# Side-chain requirements for a nanobody against an EfeO-type cupredoxin-like domain

A protein surface built largely of loops poses a problem of fit and solvation: a binder must cover the exposed nonpolar side chains without leaving their polar neighbors buried and unpaired. The target here is an EfeO-type cupredoxin-like domain-containing protein, and the binder is a 117-residue nanobody (VHH). Nothing was measured, and all structures and outcomes below are computed predictions.

Target sequence: MTAAPATASPTVAVTDTPAPTETSAPVTETATPSPTNGGGQSVTIDLVAENVAFDTGTLTVPSGAEVTVSFDNRDSVPHNLAVYETVSADNPVFVGEIFSGPAQMTYTFTAPGEPGIYFFRCDVHPQQMTGDFIVE

Starting binder sequence: QVQLQESGGGLVQPGGSLRLSCAASGSISSFFEVGWYRQAPGKQRELVAAIYDGGLTEYADSVKGRFTISRDNAKNTVYLQMNSLKPEDTAVYYCTAFSRRTRKGYWGQGTQVTVSS

Predicted complex (target, then binder):
């Protein structure tokens, strides 16, 4: 779970594994538009926080995808990425570790299976740093 | 269950100073962030200053060098020292706190600061 938050499993039946490690080499990739299988797709997203703002107001992933977010906090103040079912932030999908920058963090999580518009934000700056987390 | 109460607002001439205080009540075991926002008439609420767990501070560009945030953990109180006040600083000032445990922000009722000659 944590740092390159280990997703290691003792079960070896899974053939497709994200490699979440703390690396200095960011991976730049857009979400894949043609999913092979609803439950088996992986997507990598680059996200930047700078000047107390995300570099995008919209993140789009396939339903049920394994999401890897390469989060670059370019500010000295703390940020995270958190995803919620609605803007009320009562029901979390994923709550990333809060960390100060300049630094990078890799987050991994499974996207919701139900398509729809979800909500993402920085928990530390919930009025300034928000966006739509779209599950297709 | 956390209540925040601001004090110290008022009317002041340009170039003057005010010190805002925010006292927290109830069970406040750890706030990750405490801070101040302000809202001028017809404007959106904006961050003024914040202090984080560990002591790191953040200021809006418009107040850097003039405002100083501090906290007294023993008194559960956060302060905003506002110097060299300008008419543009006129707003209702709100104390805020963020609880990592509940993942929610808390807000005070606001205190009016008016900078006018």
């Amino acid at each position: 779970m944590t740092a390159a938050p280990a997703t290691a499993s003792p079960t070896v039946a899974v053939t497709d594994t994200p490699a979440p490690t703390e690396t200095s080499a960011p991976v730049t990739e857009t979400a894949t538009p043609s999913p092979t299988n609803g439950g088996g797709q992986s997507v990598t997203i680059d996200l930047v926080a700078e000047n107390v703002a995300f570099d995008t107001g919209t993140l789009t992933v396939p339903s049920g995808a394994e999401v890897t977010v390469s989060f670059d906090n370019r500010d000295s103040v703390p940020h995270n990425l958190a995803v919620y079912e609605t803007v009320s932030a009562d029901n979390p999908v994923f709550v990333g570790e809060i960390f100060s920058g300049p630094a990078q963090m890799t987050y991994t999580f499974t996207a919701p299976g139900e398509p729809g518009i979800y909500f993402f934000r920085c928990d530390v700056h919930p009025q300034q740093m928000t966006g739509d987390f779209i599950v297709e | 269950q956390v209540q925040l109460q601001e004090s110290g607002g008022g009317l002041v001439q340009p170039g003057g100073s005010l010190r805002l205080s925010c006292a927290a009540s109830g069970s406040i075991s750890s706030f990750f962030e405490v801070g101040w926002y302000r809202q001028a008439p017809g404007k959106q609420r904006e961050l003024v200053a914040a202090i984080y767990d560990g002591g790191l501070t953040e200021y809006a560009d418009s107040v850097k060098g003039r405002f100083t945030i501090s906290r007294d953990n023993a008194k559960n109180t956060v302060y905003l020292q506002m110097n060299s006040l300008k008419p543009e600083d006129t707003a209702v000032y709100y104390c805020t706190a963020f609880s990592r445990r509940t993942r929610k922000g808390y807000w005070g009722q606001g205190t009016q600061v008016t900078v006018s000659s």

Residues are numbered sequentially along each chain, not by an antibody scheme. Substitutions are always in the binder, and each variant is made from the best design so far. At first this is the starting design, which cannot be placed on the target with confidence.

## 1. F32M/E58V

Binder F32 lies in CDR1 and E58 in CDR2, and neither has assignable contacts yet. As long as F32M/E58V is included, the binder is predicted to track the starting design closely, and the pair is not kept. M32 rests against target P78, I98 and V124, while V58 only grazes target V77. Methionine is chemically suited to this nonpolar patch, but the contacts bring no overall gain.

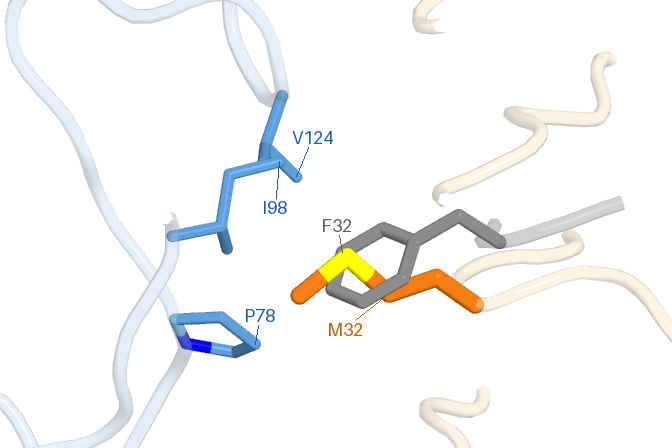
F32M near target P78, I98 and V124, with the old side chain in gray, the new one in orange and target residues in blue. Dashes in these pictures mark polar contacts in a single prediction; the text follows the consensus of the predictions, so the two can differ.

## 2. E33R/Y52I

This variant reverses the charge at E33 in CDR1 and replaces aromatic Y52 in CDR2 with an aliphatic residue, both without known partners. Computationally, the binder carrying E33R/Y52I compares unfavorably with the starting design. No reliable pose emerges, so neither substitution can be singled out.

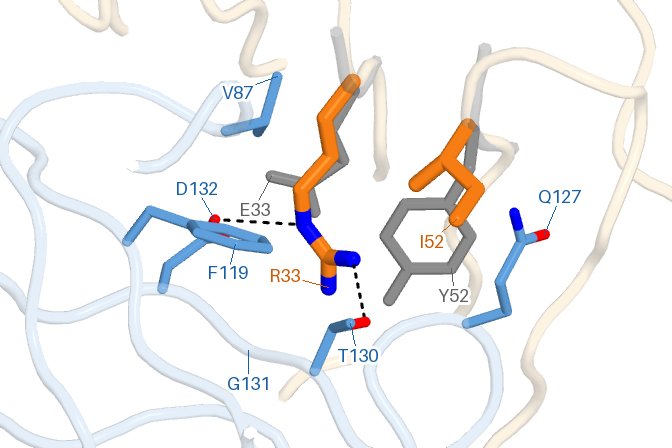
E33R/Y52I near target V87, F119 and Q127, with the old binder superposed on the new pose.

## 3. R103W

Binder R103 in CDR3, which has no defined contacts, gives way to a large, neutral indole. The binder with R103W is a weaker predicted hit than the starting design. Its placement stays uncertain, leaving no contacts to explain the decline.

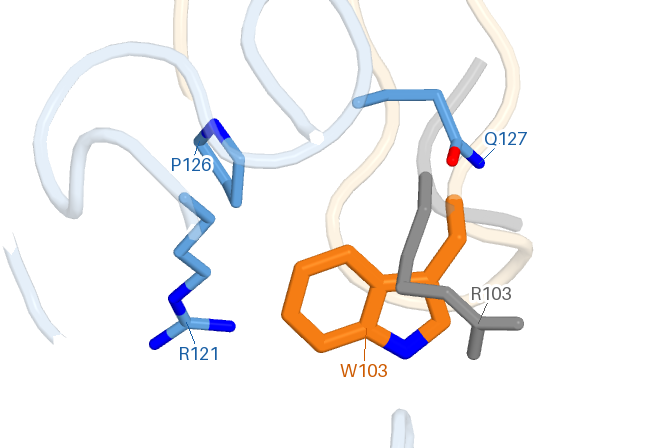
R103W near target R121, P126 and Q127, with the old binder superposed on the new pose.

## 4. F32Y/Y52R

Two binder aromatics without assigned partners become more polar, F32 gaining a hydroxyl and Y52 becoming a cation. If the binder undergoes F32Y/Y52R, its complex with the target is expected to form less readily. The pose remains unresolved, and the cause is unclear.

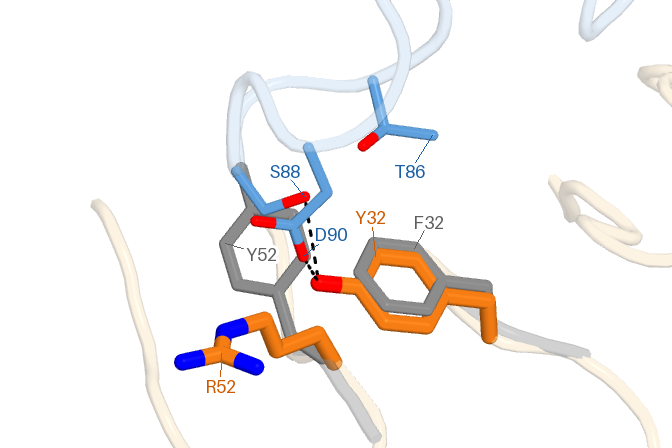
F32Y/Y52R near target T86, S88 and D90, with the old binder superposed on the new pose.

## 5. Y52I/R100I

Isoleucine replaces both binder Y52 and the CDR3 residue R100, whose contacts are likewise undefined. The Y52I/R100I change hurts predicted binding. The added aliphatic surface does not settle the binder into a dependable position.

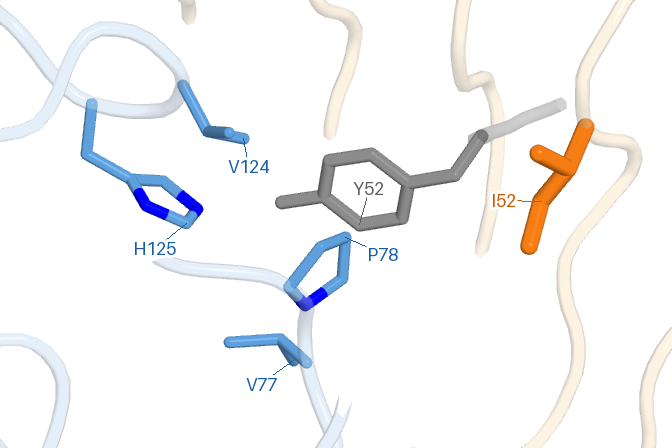
Y52I near target V77, P78, V124 and H125.

## 6. Y52V/R103F

Binder Y52 shrinks to valine and R103 becomes aromatic, again with no established contacts to lose. With Y52V/R103F included, the binder is predicted to underperform the starting design. It has no trustworthy pose. Every replacement of Y52 so far accompanies a decline, though always alongside another substitution.

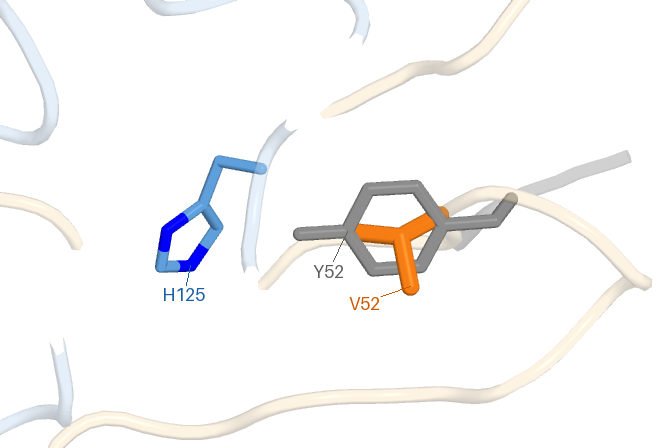
Y52V near target H125, with the old binder superposed on the new pose.

## 7. G105T

Binder G105 in CDR3 has no side chain and no assigned partner. Computationally, the binder carrying G105T compares favorably with the starting design and becomes the best design so far. It now has a defined pose, in which T105 lightly touches target P126. That contact seems too small to explain the gain alone. A β-branched residue restricts the backbone far more than glycine does, so threonine may help hold CDR3 in a suitable shape.

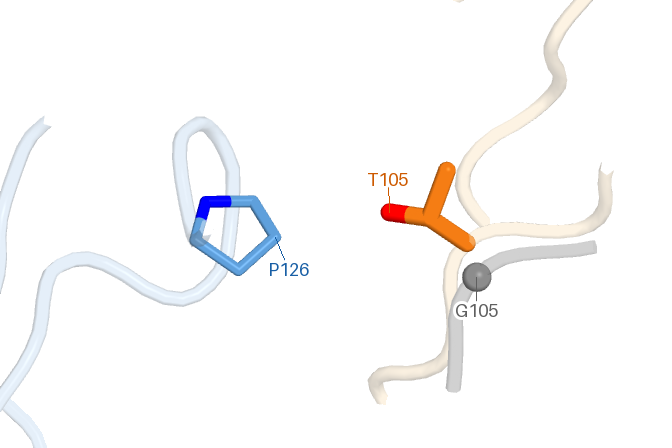
G105T beside target P126.

## 8. F98L

In the G105T design, binder F98 in CDR3 lies against target I98 and D123. The binder with F98L is a much weaker predicted hit than the best design so far. The defined pose is lost. Since leucine is also hydrophobic, the position probably depends on the size or flat face of the phenyl ring.

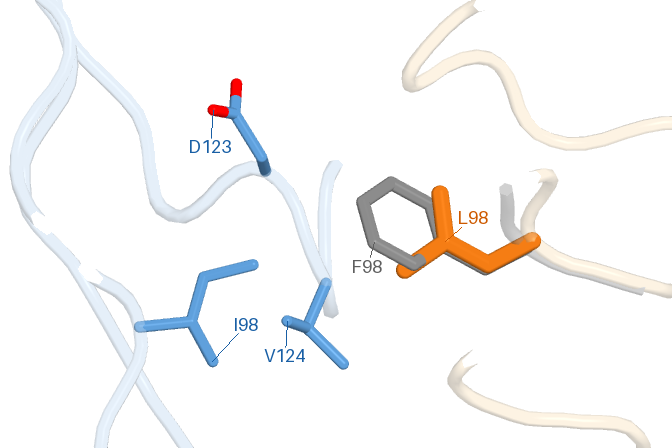
F98L near target I98, D123 and V124, with the variant superposed on the earlier pose.

## 9. F32Y/R100G

Binder F32 covers target P78, I98 and V124, and binder R100 also leans on I98. If the binder undergoes F32Y/R100G, the complex is expected to form less readily. The variant cannot be placed reliably. A hydroxyl may be poorly accommodated in the nonpolar patch, or glycine may cost packing and loosen CDR3, and the pair does not distinguish these explanations.

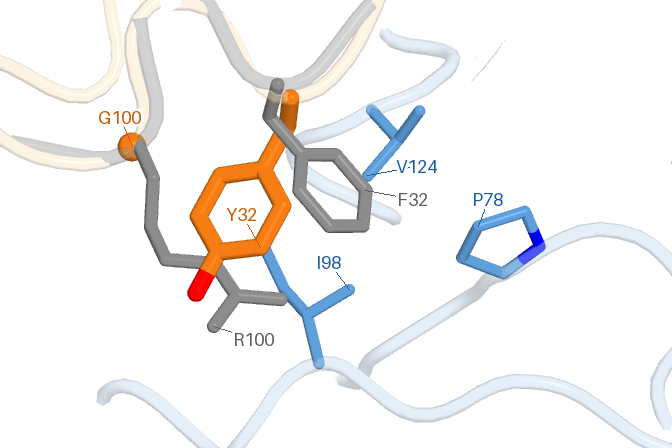
F32Y/R100G near target P78, I98 and V124, with the variant superposed on the earlier pose.

## 10. Y52V/F98Q

Binder Y52 contacts target V77, P78 and V124 and hydrogen-bonds to H125, while binder F98 meets target I98 and D123. The Y52V/F98Q change severely hurts predicted binding, and no clear pose survives. Valine lacks both the reach and the hydroxyl of tyrosine, and glutamine puts a polar amide in place of a ring. Given the F98L result, the substitution at 98 could suffice to explain the loss.

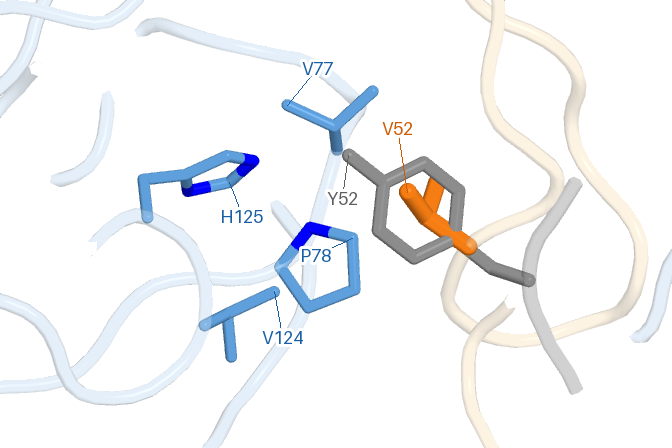
Y52V near target V77, P78, V124 and H125, with the variant superposed on the earlier pose.

## 11. G54N

Binder G54 in CDR2 makes no persistent contact with the target. As long as G54N is included, the binder is predicted to underperform the best design so far. N54 merely brushes target S100, and nearby binder L56 loses its packing against target V77. Glycine may allow a CDR2 turn that positions L56, which an added side chain could disturb.

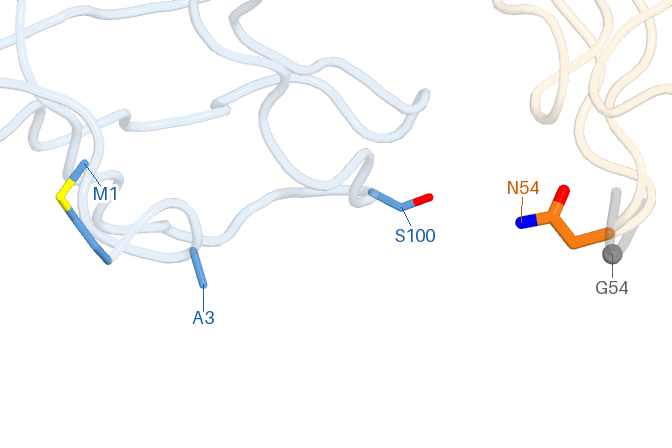
G54N with target M1, A3 and S100.

## 12. L56F/F98A

Binder L56 sits against target S76 and V77, and binder F98 against target I98 and D123. Computationally, the binder carrying L56F/F98A compares very unfavorably with the best design so far. Its position on the target becomes uncertain. Alanine removes the ring at 98 and probably leaves a gap, so little can be concluded about phenylalanine at 56.

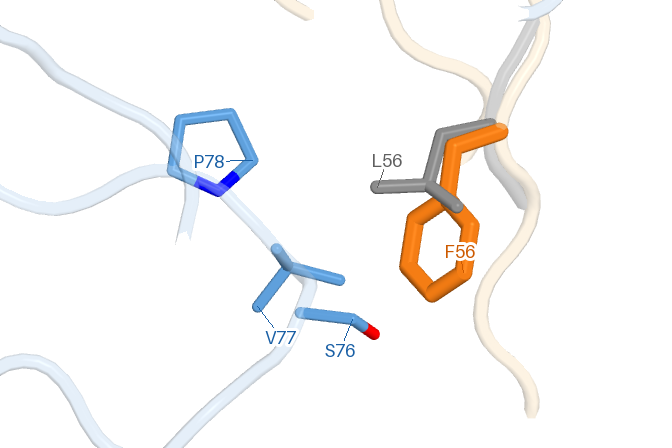
L56F near target S76, V77 and P78, with the variant superposed on the earlier pose.

## 13. F32L/R103W

Binder F32 covers target P78, I98 and V124. Binder R103 hydrogen-bonds to target Y84, lies against V95 and has a backbone hydrogen bond with R121. The binder with F32L/R103W is a stronger predicted hit, and this pair joins G105T in the best design so far.

L32 keeps the same partners as phenylalanine. W103 gives up the arginine's hydrogen bonds, but spreads over target V95, I98 and D123 and hydrogen-bonds to D123. Binder L56 loses contact with target V77. An indole offers a broad nonpolar face and an NH donor, which plausibly suits this mixed surface. However, R103W alone lowered predicted binding in the starting design, so any benefit appears to depend on T105, L32 or both.

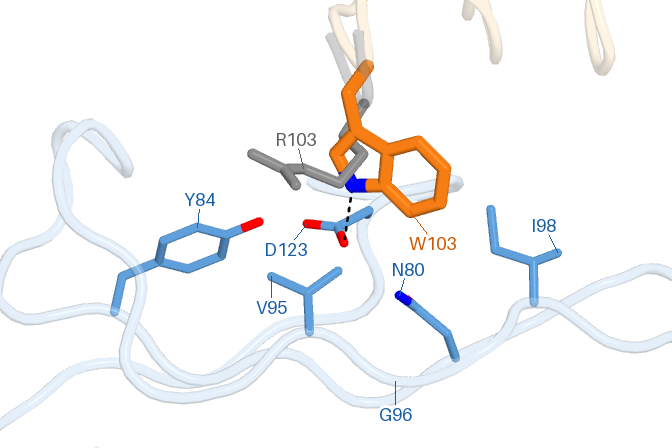
R103W near target Y84, V95, I98 and D123, with the old binder superposed on the new pose.

## 14. F98L

Binder F98 now contacts target V124 as well as I98 and D123. If this binder undergoes F98L, its complex is expected to form far less readily. The pose again dissolves. W103 shares two of those partners but apparently cannot compensate, which strengthens the case for a ring at 98.

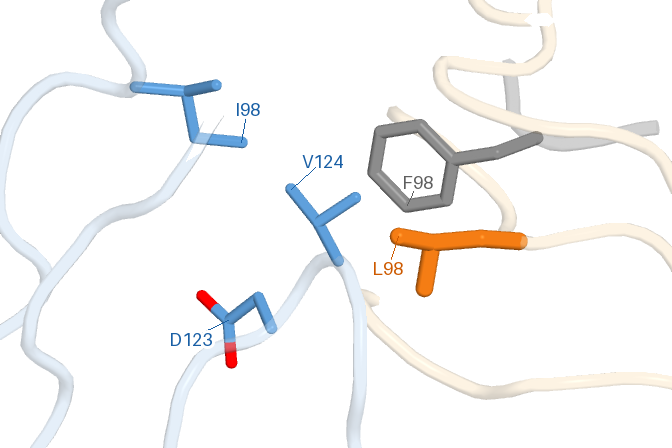
F98L near target I98, D123 and V124.

## 15. F31L/E33R

In CDR1, binder F31 has no lasting target contact, and E33 lies against target V124. The F31L/E33R change helps predicted binding, and both substitutions are carried forward.

L31 also makes no steady contact. R33 spans target V124 and H125, and binder L56 regains target V77. The longer side chain may pack better, and a positive charge may suit the vicinity of target D123, although no salt bridge is seen. An indirect contribution from L31 cannot be excluded. E33R fared worse earlier, when paired with Y52I in a binder with no settled pose, so context probably matters.

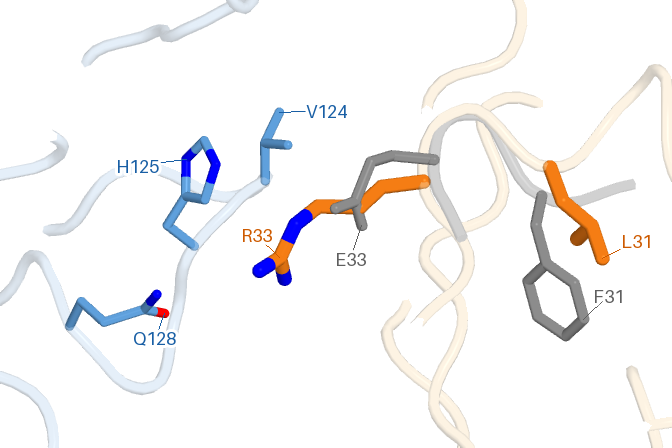
F31L/E33R near target V124, H125 and Q128.

## 16. L32W/E58M

Binder L32 fits against target P78, I98 and V124, while E58 only skims target V52 and H125. With L32W/E58M included, the binder is predicted to fall far below the best design so far. No dependable pose remains. Tryptophan may be too bulky for a patch that accommodates leucine, methionine and phenylalanine, though E58M could also contribute.

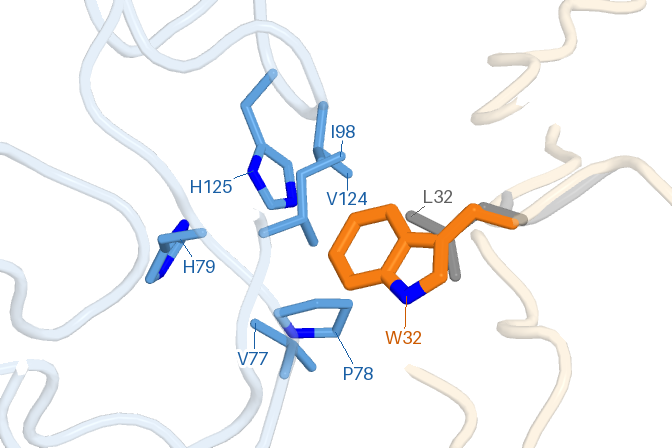
L32W near target P78, H79, I98 and V124, with the variant superposed on the earlier pose.

## What the target asks of a binder

The best design overall is variant 15, which carries F31L/F32L/E33R/R103W/G105T. Its predicted binding is far better than that of the starting design, although the modelled interface is only moderately certain.

Final binder sequence: QVQLQESGGGLVQPGGSLRLSCAASGSISSLLRVGWYRQAPGKQRELVAAIYDGGLTEYADSVKGRFTISRDNAKNTVYLQMNSLKPEDTAVYYCTAFSRRTWKTYWGQGTQVTVSS

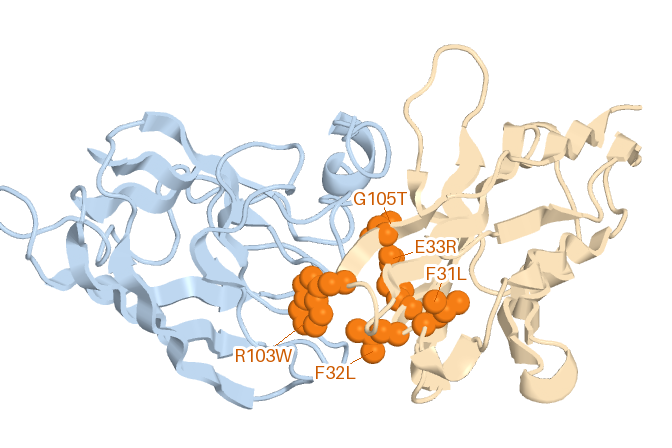
The final complex, with the target in pale blue, the binder in pale orange and side chains that differ from the start as orange spheres.

The predictions favor close coverage of the nonpolar patch formed by target P78, I98 and V124. The clearest requirement is binder F98, whose ring meets target I98, D123 and V124. Binder position 32 appears to suit a hydrophobic residue of moderate size, such as leucine. Binder W103 extends the coverage to target V95 and hydrogen-bonds to D123, in a design that also has L32 and T105. Threonine at 105, against target P126, is the only substitution that improves the prediction on its own.

Around this center, the favored design keeps binder Y52, which packs against target V77 and P78 and hydrogen-bonds to H125. Binder R33 lies along target V124 and H125, and binder L56 covers target S76 and V77. The binder's framework residues Y37 and W107, which were never varied, rest against target Q127, and Y37 also hydrogen-bonds to Q128.

The predictions argue most strongly against smaller, nonaromatic residues at binder position 98, and also against asparagine at 54. More tentatively, because the evidence comes from paired substitutions, they disfavor tyrosine or tryptophan at 32 and the replacement of Y52 or R100.